# Designing a minibinder against an SgcJ/EcaC family oxidoreductase

How does a small protein hold on to a surface that is part oily and part polar? Our site, on an SgcJ/EcaC family oxidoreductase from Actinomycetota, combines hydrophobic side chains, charged groups and a strand whose backbone offers hydrogen bonds. A binder has to bury the first while satisfying the others.

Here is the target sequence: MKAETPEHVIELFTEALNGGDVEGALALYEPEATFAPQPGEQVKGLEEIRAALDPFVALKPRMHGEITKVLTAGDVALVMNRWELEGRTRDGTAVEMRGHSADVLRRSPNAGWRLLIDDPWGGGG

And here is our 65-residue starting binder: SEYFAGLEPTLRALAERVFSAAVLDGLTDEEKEAMRSMTDSELLDFLNEQHNERFPGSVVSMKMP

Predicted starting complex, target first:
């Protein structure tokens, strides 16, 4: 399914994580995308992004969010989303995380909107 | 990271991603030395606090049972 709006990308990503669907989440990234799994760190490209997502997917997370800003200029968009995530590691450690993301999305004719820069922490701090 | 070597593998992978070198590099030598004597639960409590102080628009909490 192609995302027809920048907002739809965020919704599909959240659904993919909540469903344990790492391939569905990866399909929402540009092949050359950058992902910032924590402040001050970045990884690039789908192989590194998969490796960075795997620990979060392993939590069997329940994630939700509220989009706080969408700015669009042609085929490029900035989307900010206040998100919350909870889950549990295999040893029973309870994990709660909250943040305010700043994402850059790009639209292409054949793929719709996709994440070019995914910074889950970029709206705060 | 040497600090996470004893953690269960899924927790370790998460802690490495969330408490990356940028967070750990912000600690003093005294703080890093103190971490070596912490239990795993104390370590996570400490790192939760450090993350949340450095990034006040965000929250991280990893709590062992």
């Amino acid at each position: 399914m192609k995302a027809e709006t920048p907002e739809h990308v965020i919704e599909l990503f959240t659904e993919a994580l909540n469903g344990g669907d790492v391939e569905g989440a990866l399909a929402l990234y540009e092949p050359e995308a950058t992902f910032a799994p924590q402040p001050g760190e970045q990884v690039k490209g789908l192989e590194e992004i998969r490796a960075a997502l795997d620990p979060f997917v392993a939590l069997k997370p329940r994630m939700h969010g509220e989009i706080t800003k969408v700015l669009t200029a042609g085929d490029v968009a900035l989307v900010m989303n206040r998100w919350e995530l909870e889950g549990r590691t295999r040893d029973g450690t309870a994990v709660e995380m909250r943040g305010h993301s700043a994402d850059v999305l790009r639209r292409s004719p054949n793929a719709g909107w996709r994440l070019l820069i995914d910074d889950p922490w970029g709206g705060g701090g | 990271s040497e600090y996470f070597a004893g953690l269960e593998p899924t927790l370790r992978a998460l802690a490495e991603r969330v408490f990356s070198a940028a967070v750990l590099d912000g600690l003093t030598d005294e703080e890093k030395e103190a971490m070596r004597s912490m239990t795993d639960s104390e370590l996570l409590d400490f790192l939760n606090e450090q993350h949340n102080e450095r990034f006040p628009g965000s929250v991280v909490s990893m709590k062992m049972p």

Every structure and outcome we discuss is a computer prediction, not a measurement.

In the starting model, the binder's first helix lies across target Pro55, Phe56 and Leu59, while its strand pairs with target Ala94, Glu96 and Arg98. A script chooses the mutations, and we compare each variant with the parent, the best design so far.

## 1. T10S/M62Y

Introducing T10S/M62Y sharply lowers predicted binding. In the parent, binder Thr10 grazes target Thr89 and Arg90, and Met62, on the strand, rests on target Val95. The variant has no reliable bound structure. A rigid ring may fit poorly where flexible methionine sits, but we cannot separate the two mutations.

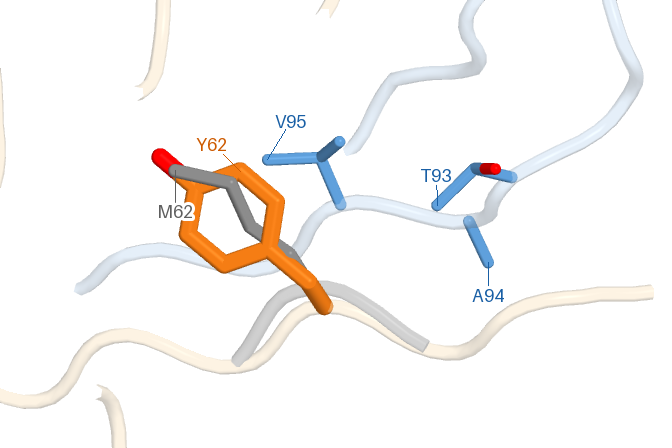
M62Y near target Thr93, Ala94 and Val95, with the old side chain gray, the new one orange and target residues blue. Throughout, dashed lines are the polar contacts of just the one model drawn; a bond that most other predictions lack is treated as absent in the text.

## 2. P56N/S61N

Variant P56N/S61N shows a loss in computed affinity. Binder position 56 still brushes target Gly125, and position 61 keeps its backbone hydrogen bond to target Glu96. The contacts offer no explanation, though removing proline may loosen the loop before the strand.

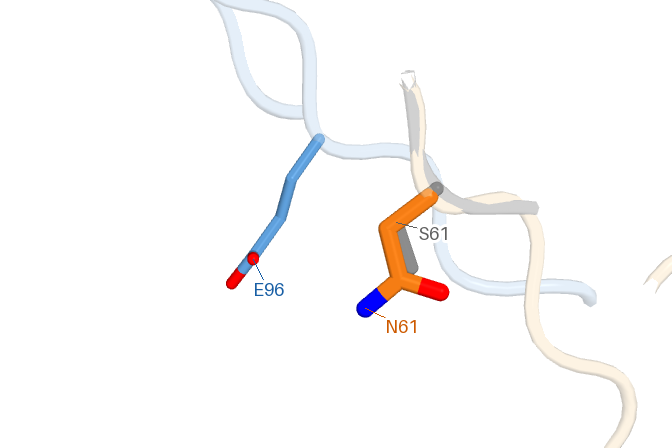
S61N beside target Glu96.

## 3. P65A

Predicted engagement of the target by the P65A variant wanes. The binder's terminal proline sits against target Gly92, which alanine hardly reaches. Farther off, binder Leu11 leaves target Thr89, and binder Arg17 loses its salt bridge to target Glu41. The ring may help seat the whole binder.

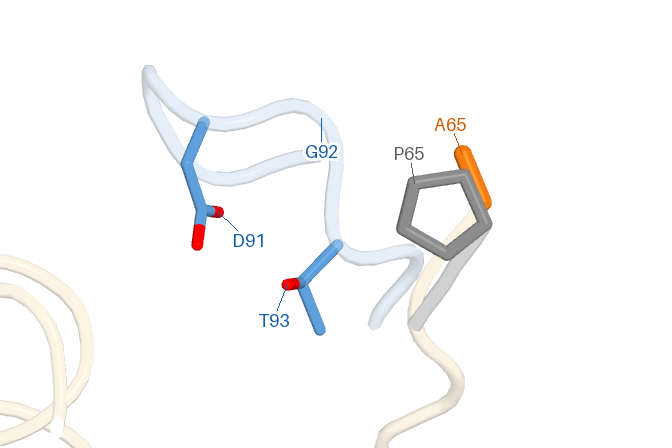
P65A near target Asp91, Gly92 and Thr93.

## 4. R17K/M62Q

In the R17K/M62Q variant, modelled recognition of the target is much poorer, and no convincing complex emerges. Binder Arg17 normally pairs with target Glu41 and leans on Ala52 and Phe56. Lysine keeps the charge but lacks the flat guanidinium group, while glutamine makes the neighbor of target Val95 polar. Either could be responsible.

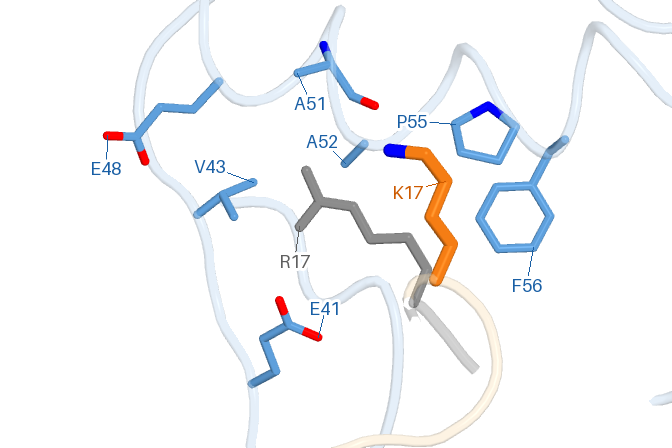
R17K, laid onto the parent's pose, near target Glu41, Ala52 and Phe56.

## 5. L11H

Were the binder to take on L11H, we would expect a large loss of binding. Leu11, in the first helix, packs against target Thr89 and Thr93. Histidine instead hydrogen-bonds to Asp91 and Thr93, and further bonds appear at target Gln38 and Pro39. But binder Ala13 and Leu14 both leave target Pro55. The new hydrogen bonds apparently cannot pay for the lost packing.

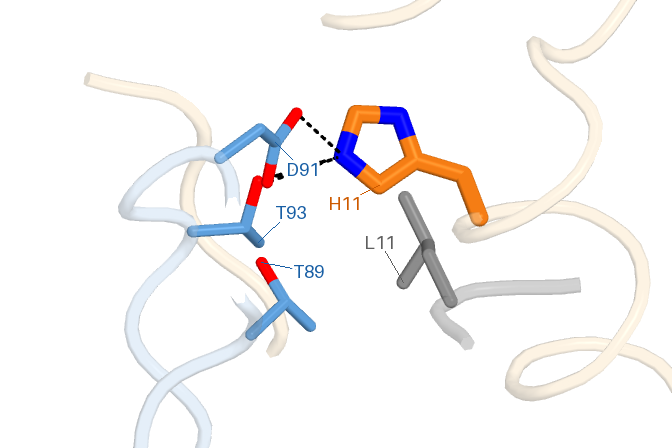
L11H among target Thr89, Asp91 and Thr93.

## 6. V23L

Here we examine V23L, and predicted binding is essentially unaffected. Neither side chain at this first-helix position makes lasting contact with the target, so the extra carbon probably has nothing to grip. We keep the parent.

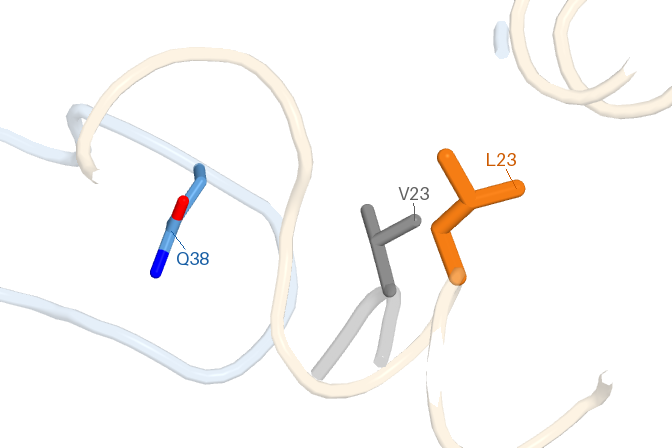
V23L with target Gln38 nearby.

## 7. L44I/S58F

Introducing L44I/S58F leaves predicted binding about where it was. Binder Ser58 touches target Trp121, and phenylalanine extends that to Pro39 and Met97. Binder Met64 also gains target Thr93. However, position 44 loses its faint touch on Thr93, and binder Leu14 leaves Pro55. Gains and losses may cancel, and the parent stays.

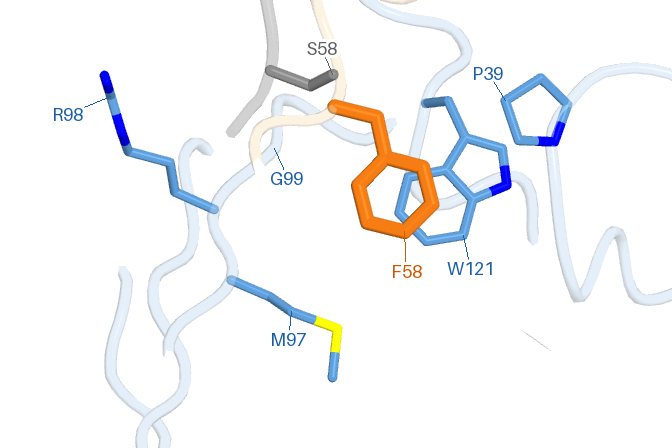
S58F among target Pro39, Met97 and Trp121.

## 8. E8D/G57P

Variant E8D/G57P suffers a large loss in computed affinity, with no dependable docked structure. Binder Glu8 lies against target Asp91, and aspartate keeps that like charge. Gly57 skims target Arg82 and Gly125 just before the binder's strand, where proline would restrict the backbone. Strain is plausible, though neither mutation is tested alone.

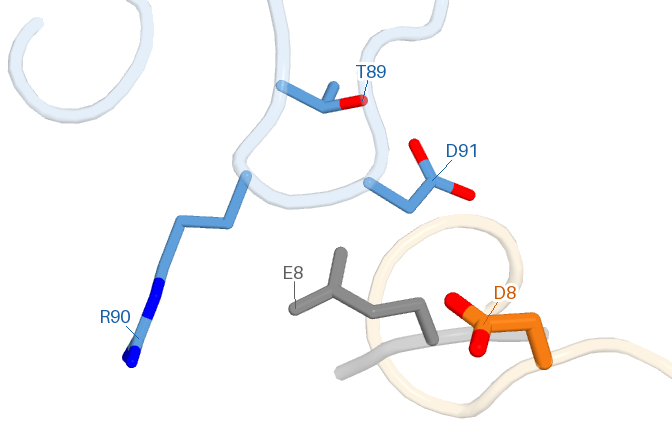
E8D, laid onto the parent's pose, beside target Thr89, Arg90 and Asp91.

## 9. E8A/V59A

Modelled engagement by the E8A/V59A variant weakens. Binder Ala8 still touches target Asp91, now without the charge repulsion. Ala59 keeps the backbone hydrogen bond to target Arg98 but gives up valine's packing against it. Alanine also favors strands less, so position 59 is a reasonable, unproven suspect.

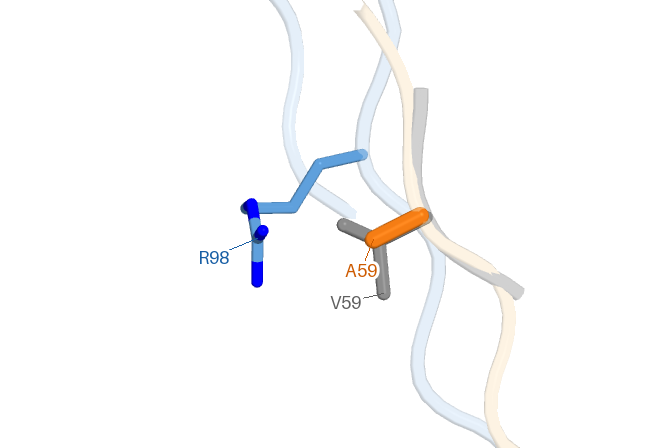
V59A beside target Arg98.

## 10. L11Y/S20L

In the L11Y/S20L variant, predicted recognition is far poorer, and the model finds no trustworthy placement. Tyrosine may be too bulky for binder Leu11's place against target Thr89 and Thr93. Leucine also replaces Ser20 at the edge of polar target Gln38, so the cause remains open.

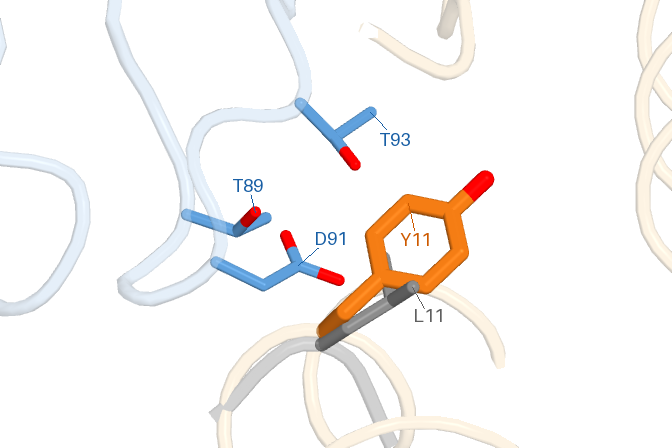
L11Y near target Thr89, Asp91 and Thr93.

## 11. A13V/R17H

Were the binder to take on A13V/R17H, the predicted result would be weaker binding. Val13 stays on target Pro55. His17 touches target Pro37 and Ala52, but lacks arginine's contacts with Glu41 and Phe56. Binder Val18 also leaves Phe56, and Val60 leaves target Met97. Histidine's shorter reach may matter, as may valine's poorer fit to a helix.

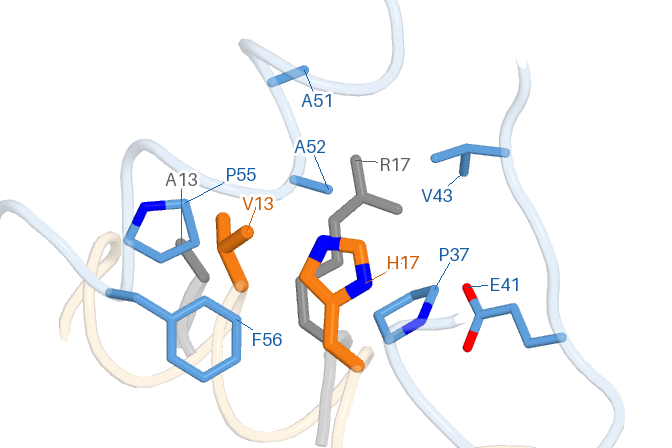
R17H and A13V near target Pro37, Glu41, Ala52, Pro55 and Phe56.

## 12. L11I/V23I

Next comes L11I/V23I, which diminishes computed binding. Binder position 23 remains out of contact. Ile11 touches target Asp91 in place of Thr89 and Thr93, and despite new contacts elsewhere, binder Ala13 leaves Pro55 and Leu14 leaves Phe56. Isoleucine is about as oily as leucine, which suggests that shape matters here.

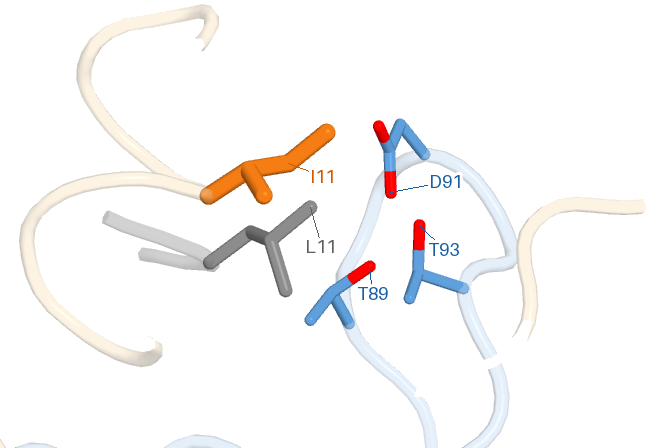
L11I beside target Thr89, Asp91 and Thr93.

## 13. V18M/V59Y

Introducing V18M/V59Y raises predicted binding. Binder position 18 trades target Phe56 for Gln38, Met97 and Trp121. Tyr59 keeps the backbone bond to target Arg98 and packs against both Glu96 and Arg98, whose long side chains suit a flat ring. Binder Thr10 gains target Pro55 and Ala58, while Leu14 loses Val95. Either mutation could be helping, and both go into the new parent.

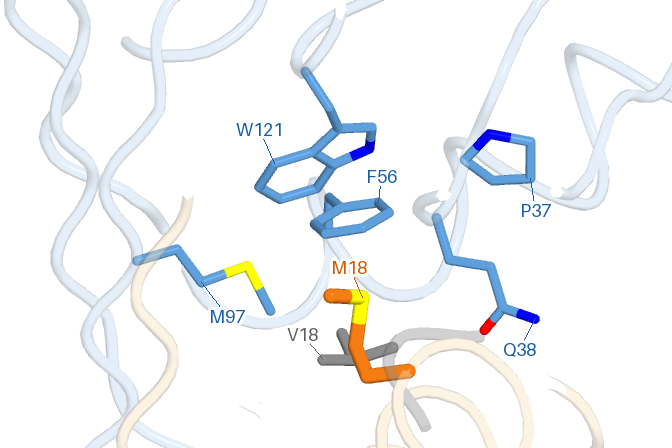
V18M among target Gln38, Phe56, Met97 and Trp121.

## 14. L14F

Variant L14F shows a drop in modelled affinity. Phenylalanine retains leucine's contacts with target Pro55, Phe56 and Leu59, and adds Val95 and Met97. Yet binder Thr10 loses Pro55, and Met18 loses target Trp121. The larger ring may fill its own space at its neighbors' expense.

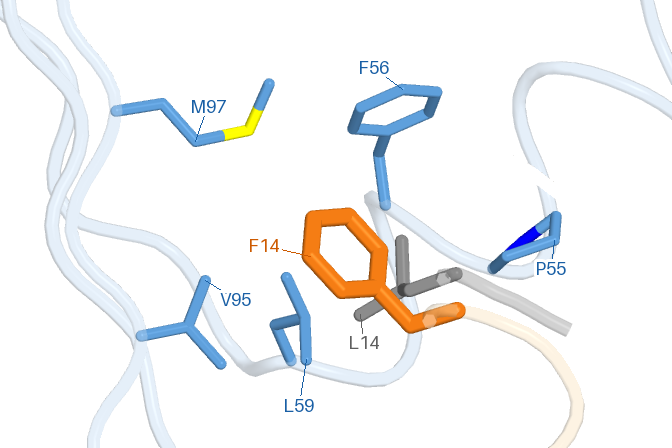
L14F among target Pro55, Phe56, Leu59, Val95 and Met97.

## 15. L24A

Predicted engagement by the L24A variant strengthens. Neither residue at binder position 24 holds a contact with the target, so the effect is presumably indirect. Binder Ala21 now meets target Gln38 and His51 meets Pro39, while Met18 leaves Met97 and Trp121. Perhaps the smaller side chain lets the helices settle differently. We carry L24A forward.

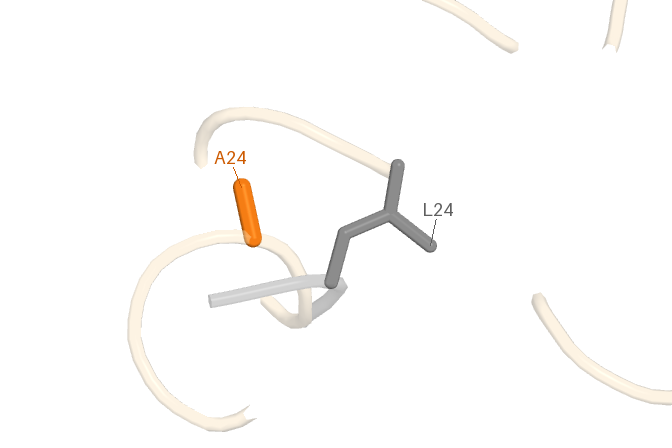
L24A, with no target residue close enough to draw.

## 16. G57A/M62P

In the G57A/M62P variant, computed recognition is much poorer, with no credible bound arrangement. Binder Gly57 lightly touches target Gly124 and Gly125, and Met62 rests on Val95. Proline has no backbone NH and tends to distort strands, while alanine may stiffen the loop. Both positions have now changed in other unfavorable pairs, but never alone.

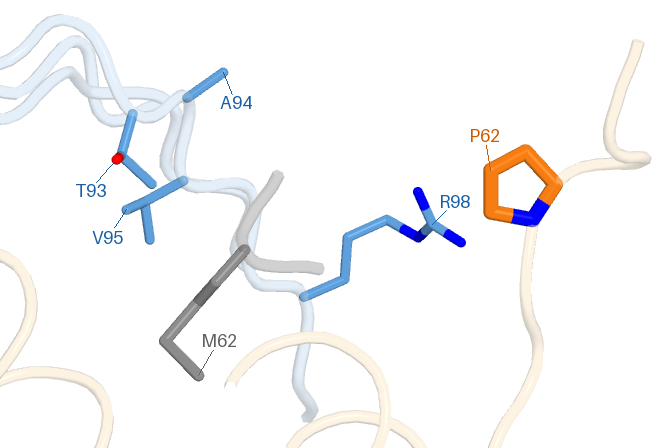
M62P, laid onto the parent's pose, near target Thr93, Ala94, Val95 and Arg98.

## 17. D25S/H51W

Were the binder to take on D25S/H51W, we would expect improved binding. Position 25 stays off the target. In the third helix, His51 touches target Pro39 and Trp121, and tryptophan's broader ring adds Gln38, a plausible but unisolated source of the gain.

Binder Leu14 exchanges target Phe56 for Val95 and Met97, and Met62 leaves Val95. Binder Arg17 swaps its Glu41 salt bridge for a hydrogen bond to the backbone of target Ala52. This variant becomes the parent.

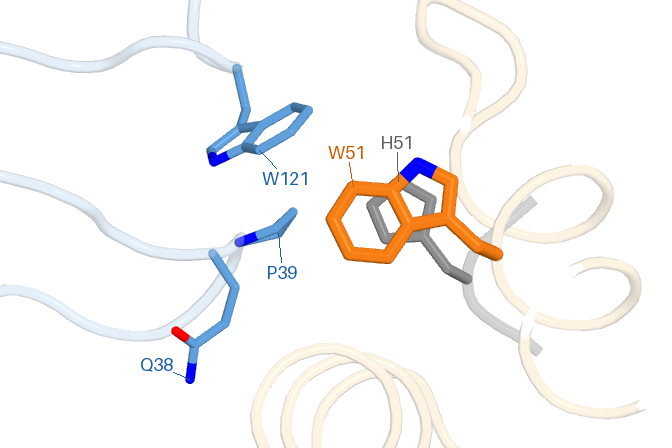
H51W against target Gln38, Pro39 and Trp121.

## 18. E8V/P65F

Here we examine E8V/P65F, and predicted binding falls steeply. Binder Val8 still touches target Asp91, but Phe65 lies on target Arg88 instead of Gly92. Binder Thr10 loses target Pro55 and Leu59, Arg17 shifts its contacts, and Leu14 regains Phe56. As with alanine, losing the terminal proline may unseat the binder, although E8V could contribute.

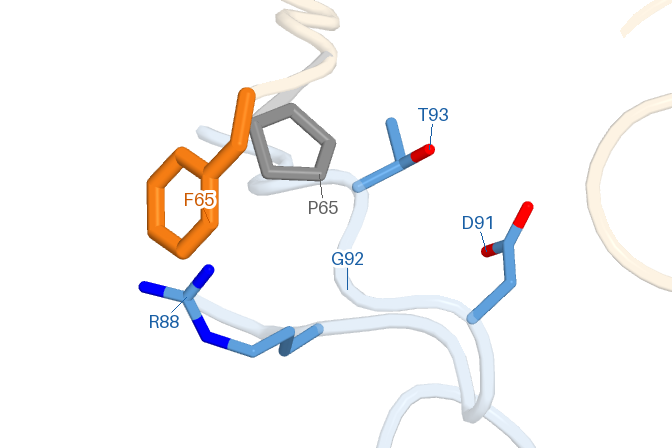
E8V's partner mutation P65F near target Arg88, Asp91, Gly92 and Thr93.

## What this target wants

The best design comes from trial 17 and carries V18M/L24A/D25S/H51W/V59Y. Its predicted binding is far better than that of the starting design, and its interface is modelled with confidence.

Its sequence is: SEYFAGLEPTLRALAERMFSAAVASGLTDEEKEAMRSMTDSELLDFLNEQWNERFPGSYVSMKMP

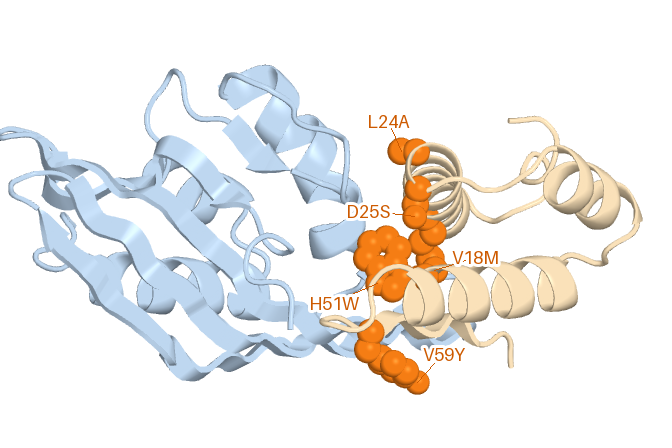
The final complex, with the target pale blue, the binder pale orange and side chains that differ from the start as orange spheres.

The predictions favor a first helix with closely fitted side chains. Binder Leu11 suits target Thr89 and Thr93, and Leu14 suits Pro55, Leu59, Val95 and Met97, with small Thr10 and Ala13 alongside on Pro55. Arginine remains the choice at binder position 17, although its salt bridge appears dispensable.

They also favor a strand whose backbone, at binder positions 59, 61 and 63, pairs with target Arg98, Glu96 and Ala94, and which ends with Pro65 against target Gly92. Aromatic rings look welcome at binder position 59, over Glu96 and Arg98, and at 51, against Gln38, Pro39 and Trp121, though each arrives with a second mutation. Away from the target, alanine is preferred to leucine at binder position 24.

The models argue against replacing the binder's Leu11 or Pro65, enlarging Leu14 to phenylalanine and, less certainly, altering Gly57 or Met62. Above all, they favor a new hydrogen bond or a larger side chain only when the surrounding packing holds up.